Biochemist: Which surface of the target does this nanobody cover?

Structural biologist: A patch of strands, loops and helices on SsgA, the sporulation and cell division protein from Acidothermus, where hydrophobic side chains lie among aspartates. All the structures and binding outcomes we discuss are computational predictions, not measurements.

Biochemist: The target sequence is: MNASVHIIEVTEFHLLLDGDSRVITARLHYDPADPYVITVHFDTGVTWVLGRDLLADGLHMEIGDGDVHLRPEGDQLFLTLRSPSGEALLAASRSAIAGFMADTERVVPRGTEHLRVDLDKELARLLP

The starting nanobody is: DVQLQESGGGLVQAGGSLRLSCAASGSVSSFPYMGWWRQAPGKEREFVARIFRNGVTQLADSVKGRFTISIDSAENTLALQMNRLKPEDTAVYYCFALKYIQYWGQGTQVTVSS

Numbering runs sequentially along each chain, with no antibody scheme. How does the first candidate, Asn54→Gly/Tyr100→Phe, fare?

Structural biologist: It is predicted to be beneficial and becomes the best design so far. In CDR2, Gly54 gives up asparagine's contact with target His114. In CDR3, Phe100 loses tyrosine's hydrogen bonds to target Asp57 and Asp65 and its contact with Asp53. It keeps the backbone bond to target Gly51, still rests against Leu54, Ile63 and Asp65, and adds Gly64 and Val68. Binder Gln102 gains packing and a backbone bond with target Val49, and binder Tyr103 reaches target Asp67. A ring without a hydroxyl may suit this partly hydrophobic site, but neither substitution can be credited alone.

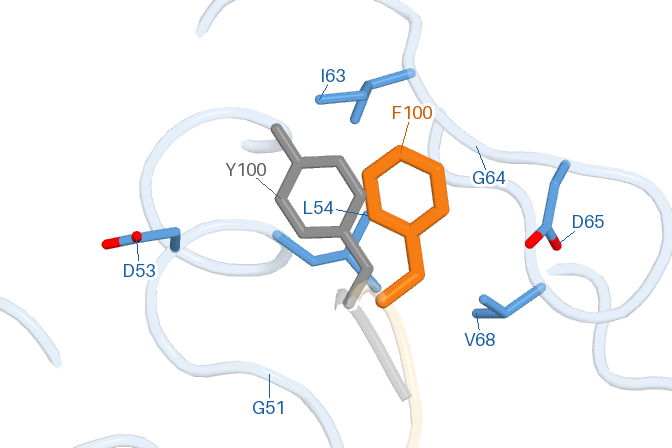
Tyr100→Phe, with the old side chain gray, the new one orange and target residues, including Gly51, Leu54, Ile63 and Val68, blue. Here and below, any dashes link polar atoms that lie close in one sampled model; some don't hold up in repeat predictions, and the text doesn't count them.

Biochemist: Building on that, what does Phe52→Tyr do?

Structural biologist: Its predicted effect is negative. Either ring at this CDR2 position lies against target Tyr36 and Val117, but binder Gln102 loses its hold on target Val49. The hydroxyl may be unwelcome on a nonpolar surface, though the local contacts don't explain the result.

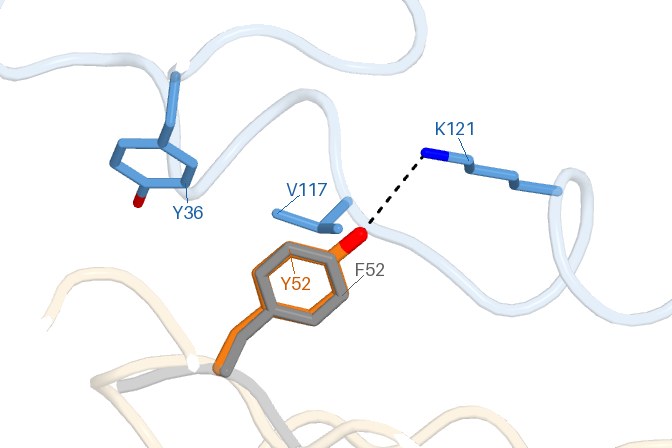
Phe52→Tyr beside target Tyr36, Val117 and Lys121.

Biochemist: And Tyr103→Met, in CDR3?

Structural biologist: The calculation strongly disfavors it. Tyrosine hydrogen-bonds to target Asp65 and leans on Asp67, whereas methionine only grazes Asp67 and has no hydroxyl to donate a bond. A new contact between binder Ile101 and target Leu50 apparently cannot compensate.

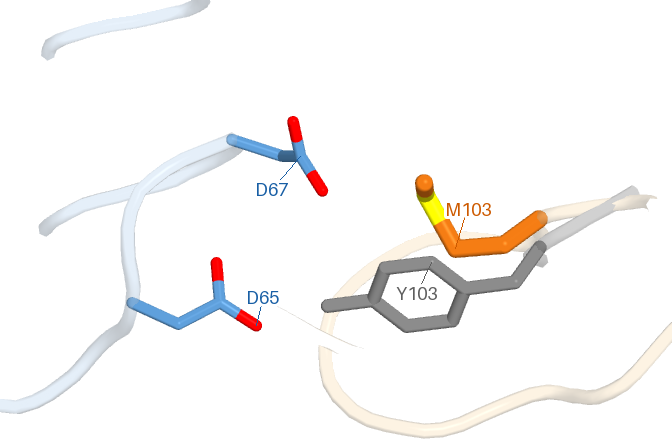
Tyr103→Met with target Asp65 and Asp67.

Biochemist: What about Leu98→Val, in the same loop?

Structural biologist: That candidate is expected to be a much weaker binder. Leu98 sits against target Tyr36 and Val37, and with valine the nanobody has no reliable placement. The shorter, beta-branched side chain probably cannot reach across that surface.

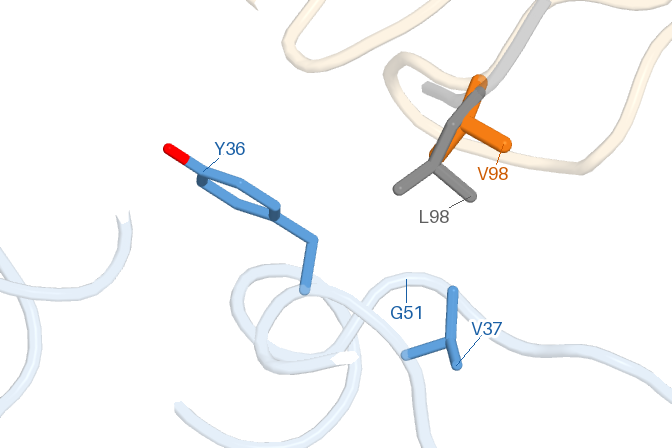
Leu98→Val laid onto the earlier design's pose, near target Tyr36, Val37 and Gly51.

Biochemist: How does Pro32→Phe/Arg53→Ile compare?

Structural biologist: It is predicted to be strongly deleterious. Pro32 in CDR1 contacts target Tyr36, which Arg53 in CDR2 merely brushes. The candidate yields no trustworthy complex. Phenylalanine might crowd that tyrosine or alter the loop's shape, but the two substitutions cannot be separated.

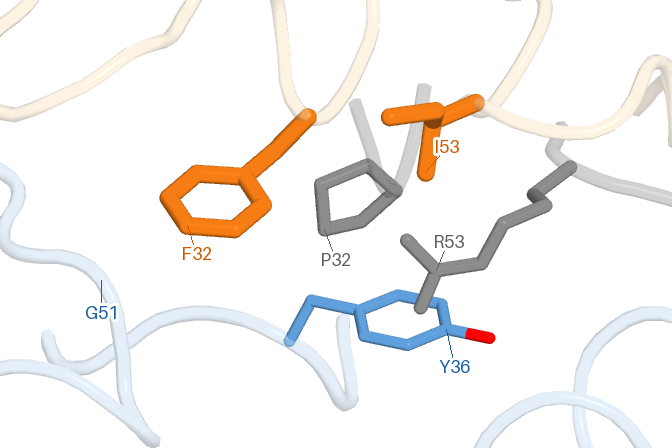
Pro32→Phe/Arg53→Ile with target Tyr36 and Gly51.

Biochemist: What happens with Phe52→Gly?

Structural biologist: The predicted effect is large and negative. Glycine removes the ring that spans target Tyr36 and Val117, and the binding arrangement becomes uncertain. Lost packing and a looser loop are both plausible causes.

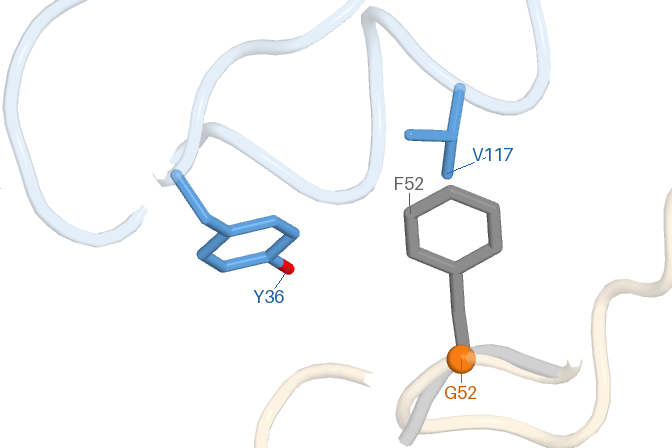
Phe52→Gly superimposed on the earlier design's pose, beside target Tyr36 and Val117.

Biochemist: And Val56→Thr, also in CDR2?

Structural biologist: The calculation favors it, so it joins Gly54 and Phe100 in the best design so far. Threonine retains valine's contact with target Val117, adds one with Lys121 and hydrogen-bonds to Asp118. Neighboring binder Thr57 also gains a backbone hydrogen bond to target Lys121. Exchanging a methyl for a hydroxyl seems to preserve the fit while offering the charged helical surface a polar partner.

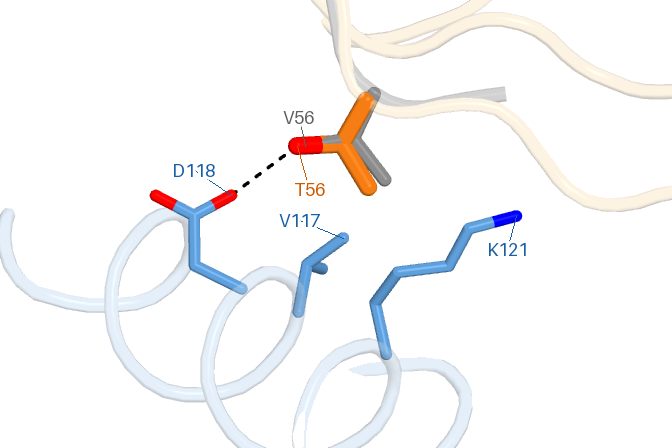
Val56→Thr with target Val117, Asp118 and Lys121.

Biochemist: From there, what does Leu59→Asp do?

Structural biologist: It is predicted to be neutral and is not carried forward. Neither residue at this CDR2 position has a lasting contact with the target, which probably explains why the added charge matters little.

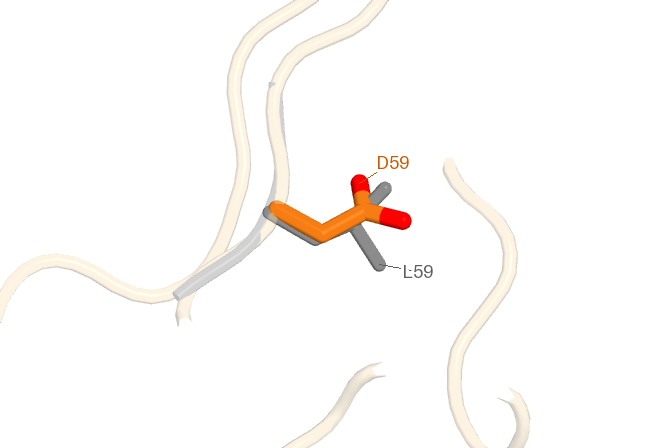
Leu59→Asp, with no target residue close enough to be drawn.

Biochemist: How about Arg50→Tyr/Ile101→Leu?

Structural biologist: This pair is heavily disfavored by the calculation. Arg50 in CDR2 forms a salt bridge with target Asp34, and Ile101 in CDR3 nestles against target Trp48 and Val68. The candidate cannot be positioned with confidence. Tyrosine lacks the charge for that bridge and leucine branches differently, so either or both could be responsible.

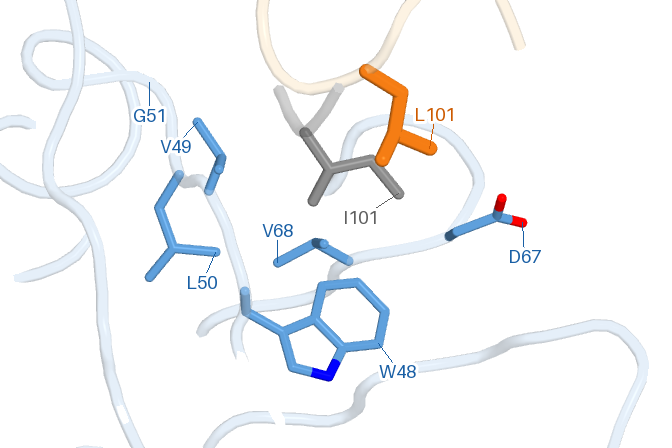
Ile101→Leu among target residues including Trp48, Leu50 and Val68.

Biochemist: What is the prediction for Phe52→Pro?

Structural biologist: A far weaker binder is expected. No dependable pose emerges once the ring against target Tyr36 and Val117 is gone. Proline may also distort the backbone, but the shared result with glycine points to the missing aromatic surface.

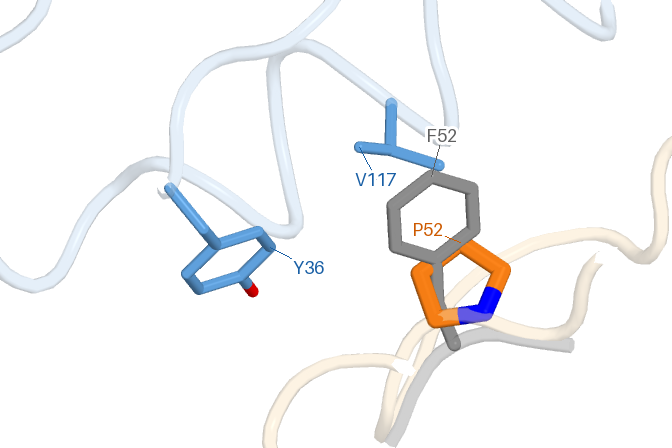
Phe52→Pro placed on the earlier design's pose, with target Tyr36 and Val117.

Biochemist: And Lys99→Arg/Phe100→Arg, in CDR3?

Structural biologist: The predicted effect is strongly negative. Lys99 hardly reaches target Gly51, while Phe100 is tucked among target Leu54, Ile63 and Val68. The arginines leave the complex poorly defined. Putting charge into that hydrophobic site is the likelier problem, despite the aspartates nearby, although neither substitution is isolated.

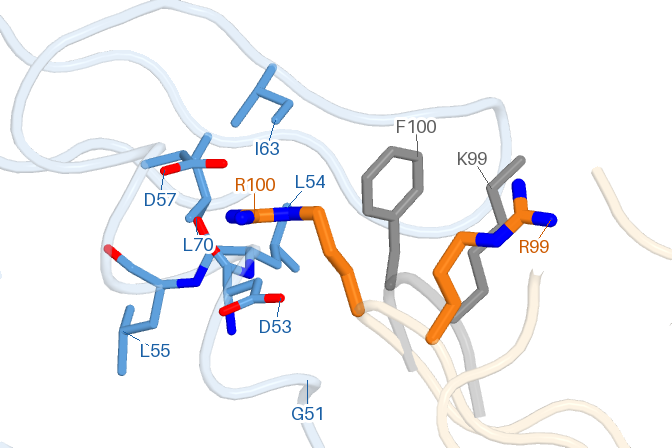
Lys99→Arg/Phe100→Arg laid onto the earlier design's pose, near target Gly51, Asp53, Leu54, Asp57 and Ile63.

Biochemist: What does Phe96→Met do, at the start of CDR3?

Structural biologist: It is predicted to be beneficial and is kept in the best design so far. Neither side chain steadily touches the target. Elsewhere, binder Tyr33 gains a hydrogen bond to target Asp34, while binder Gln102 loses its backbone bond to target Val49. The loops may settle differently, but the contacts offer no direct explanation.

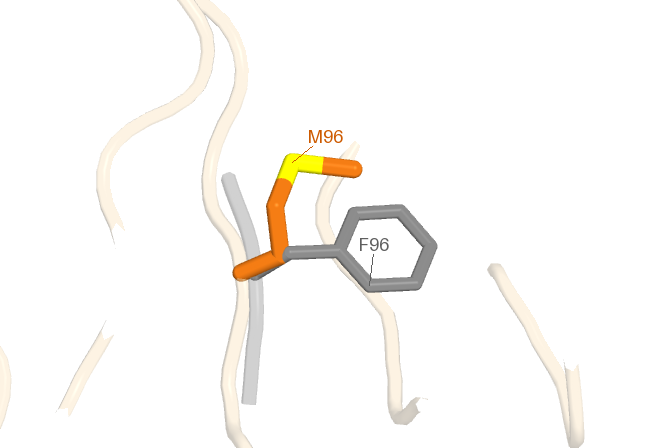
Phe96→Met, with no target residue near enough to show.

Biochemist: With that in place, how does Gln102→Leu/Tyr103→Met fare?

Structural biologist: It is predicted to be highly deleterious. Leu102 keeps glutamine's packing with target Val49 and restores the backbone bond, and binder Leu98 and Ile101 gain contacts with target Gly51 and Leu50, respectively. However, Met103 loses tyrosine's contacts with target Asp65 and Asp67, and binder Thr56 no longer rests on target Lys121. Since Tyr103→Met alone is strongly disfavored in an earlier design, it probably accounts for much of this, leaving leucine's own effect unknown.

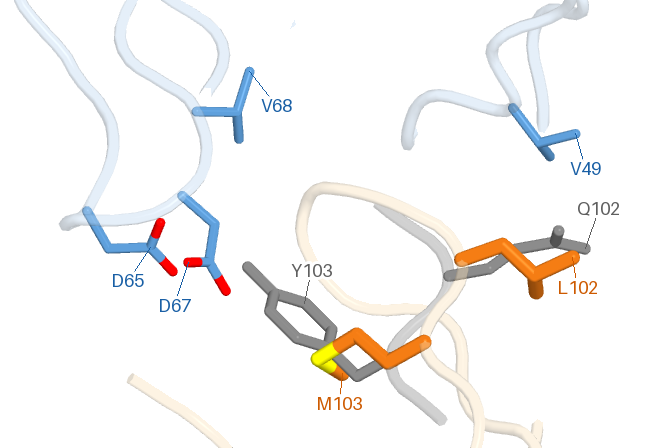
Gln102→Leu/Tyr103→Met with target Val49, Asp65, Asp67 and Val68.

Biochemist: What about Ser29→Asp, in CDR1?

Structural biologist: The predicted effect is neutral, and serine stays. Neither residue consistently meets the target, so the new carboxylate presumably has little to attract or repel.

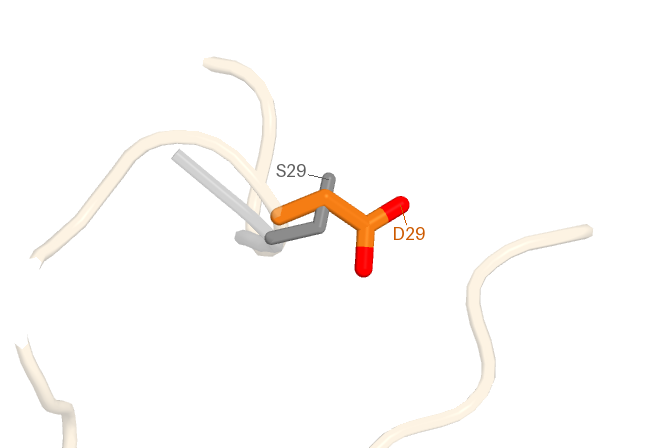
Ser29→Asp, with no target residue within drawing range.

Biochemist: And Tyr103→Ile?

Structural biologist: The calculation disfavors it by a wide margin. Isoleucine keeps neither the hydrogen bond to target Asp65 nor the packing against Asp67. As with methionine, hydrophobic bulk alone seems a poor match for this acidic edge.

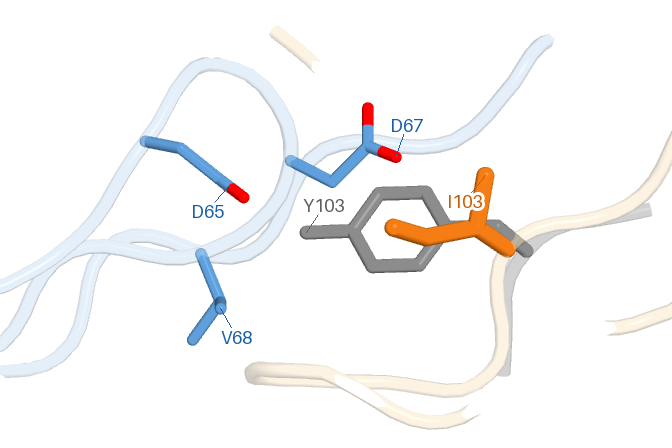
Tyr103→Ile beside target Asp65, Asp67 and Val68.

Biochemist: Which design is best overall?

Structural biologist: The one carrying Asn54→Gly/Val56→Thr/Phe96→Met/Tyr100→Phe. It is expected to be a much stronger binder than the starting nanobody, and its interface is predicted with confidence.

Its sequence is: DVQLQESGGGLVQAGGSLRLSCAASGSVSSFPYMGWWRQAPGKEREFVARIFRGGTTQLADSVKGRFTISIDSAENTLALQMNRLKPEDTAVYYCMALKFIQYWGQGTQVTVSS

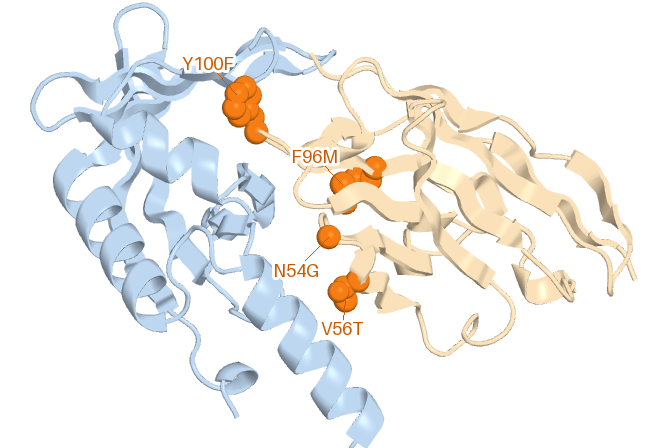
The whole final complex, with the target pale blue, the binder pale orange and side chains that differ from the start as orange spheres.

Biochemist: So what does this target want from a binder?

Structural biologist: The predictions favor hydrophobic packing bordered by well-placed polar groups. Binder Pro32, Tyr33, Phe52 and Leu98 gather around target Tyr36, with phenylalanine preferred at 52 and leucine's reach at 98. Binder Phe100 fills the site lined by target Leu54, Ile63 and Val68, with binder Ile101 alongside.

Around that core, the favored design pairs binder Arg50 and Tyr33 with target Asp34, the small hydroxyl-bearing Thr56 with target Asp118, and Tyr103 with target Asp65. Binder Met96 appears to help indirectly, Gly54 is favored only as part of a pair, and positions 29 and 59 tolerate aspartate without gain.

The predictions argue against removing or hydroxylating the binder's ring at 52, shortening Leu98, or replacing Tyr103 with an aliphatic side chain. Less certainly, because the evidence comes from paired substitutions, they also discourage adding bulk at 32, losing the positive charge at 50 and introducing one at 100.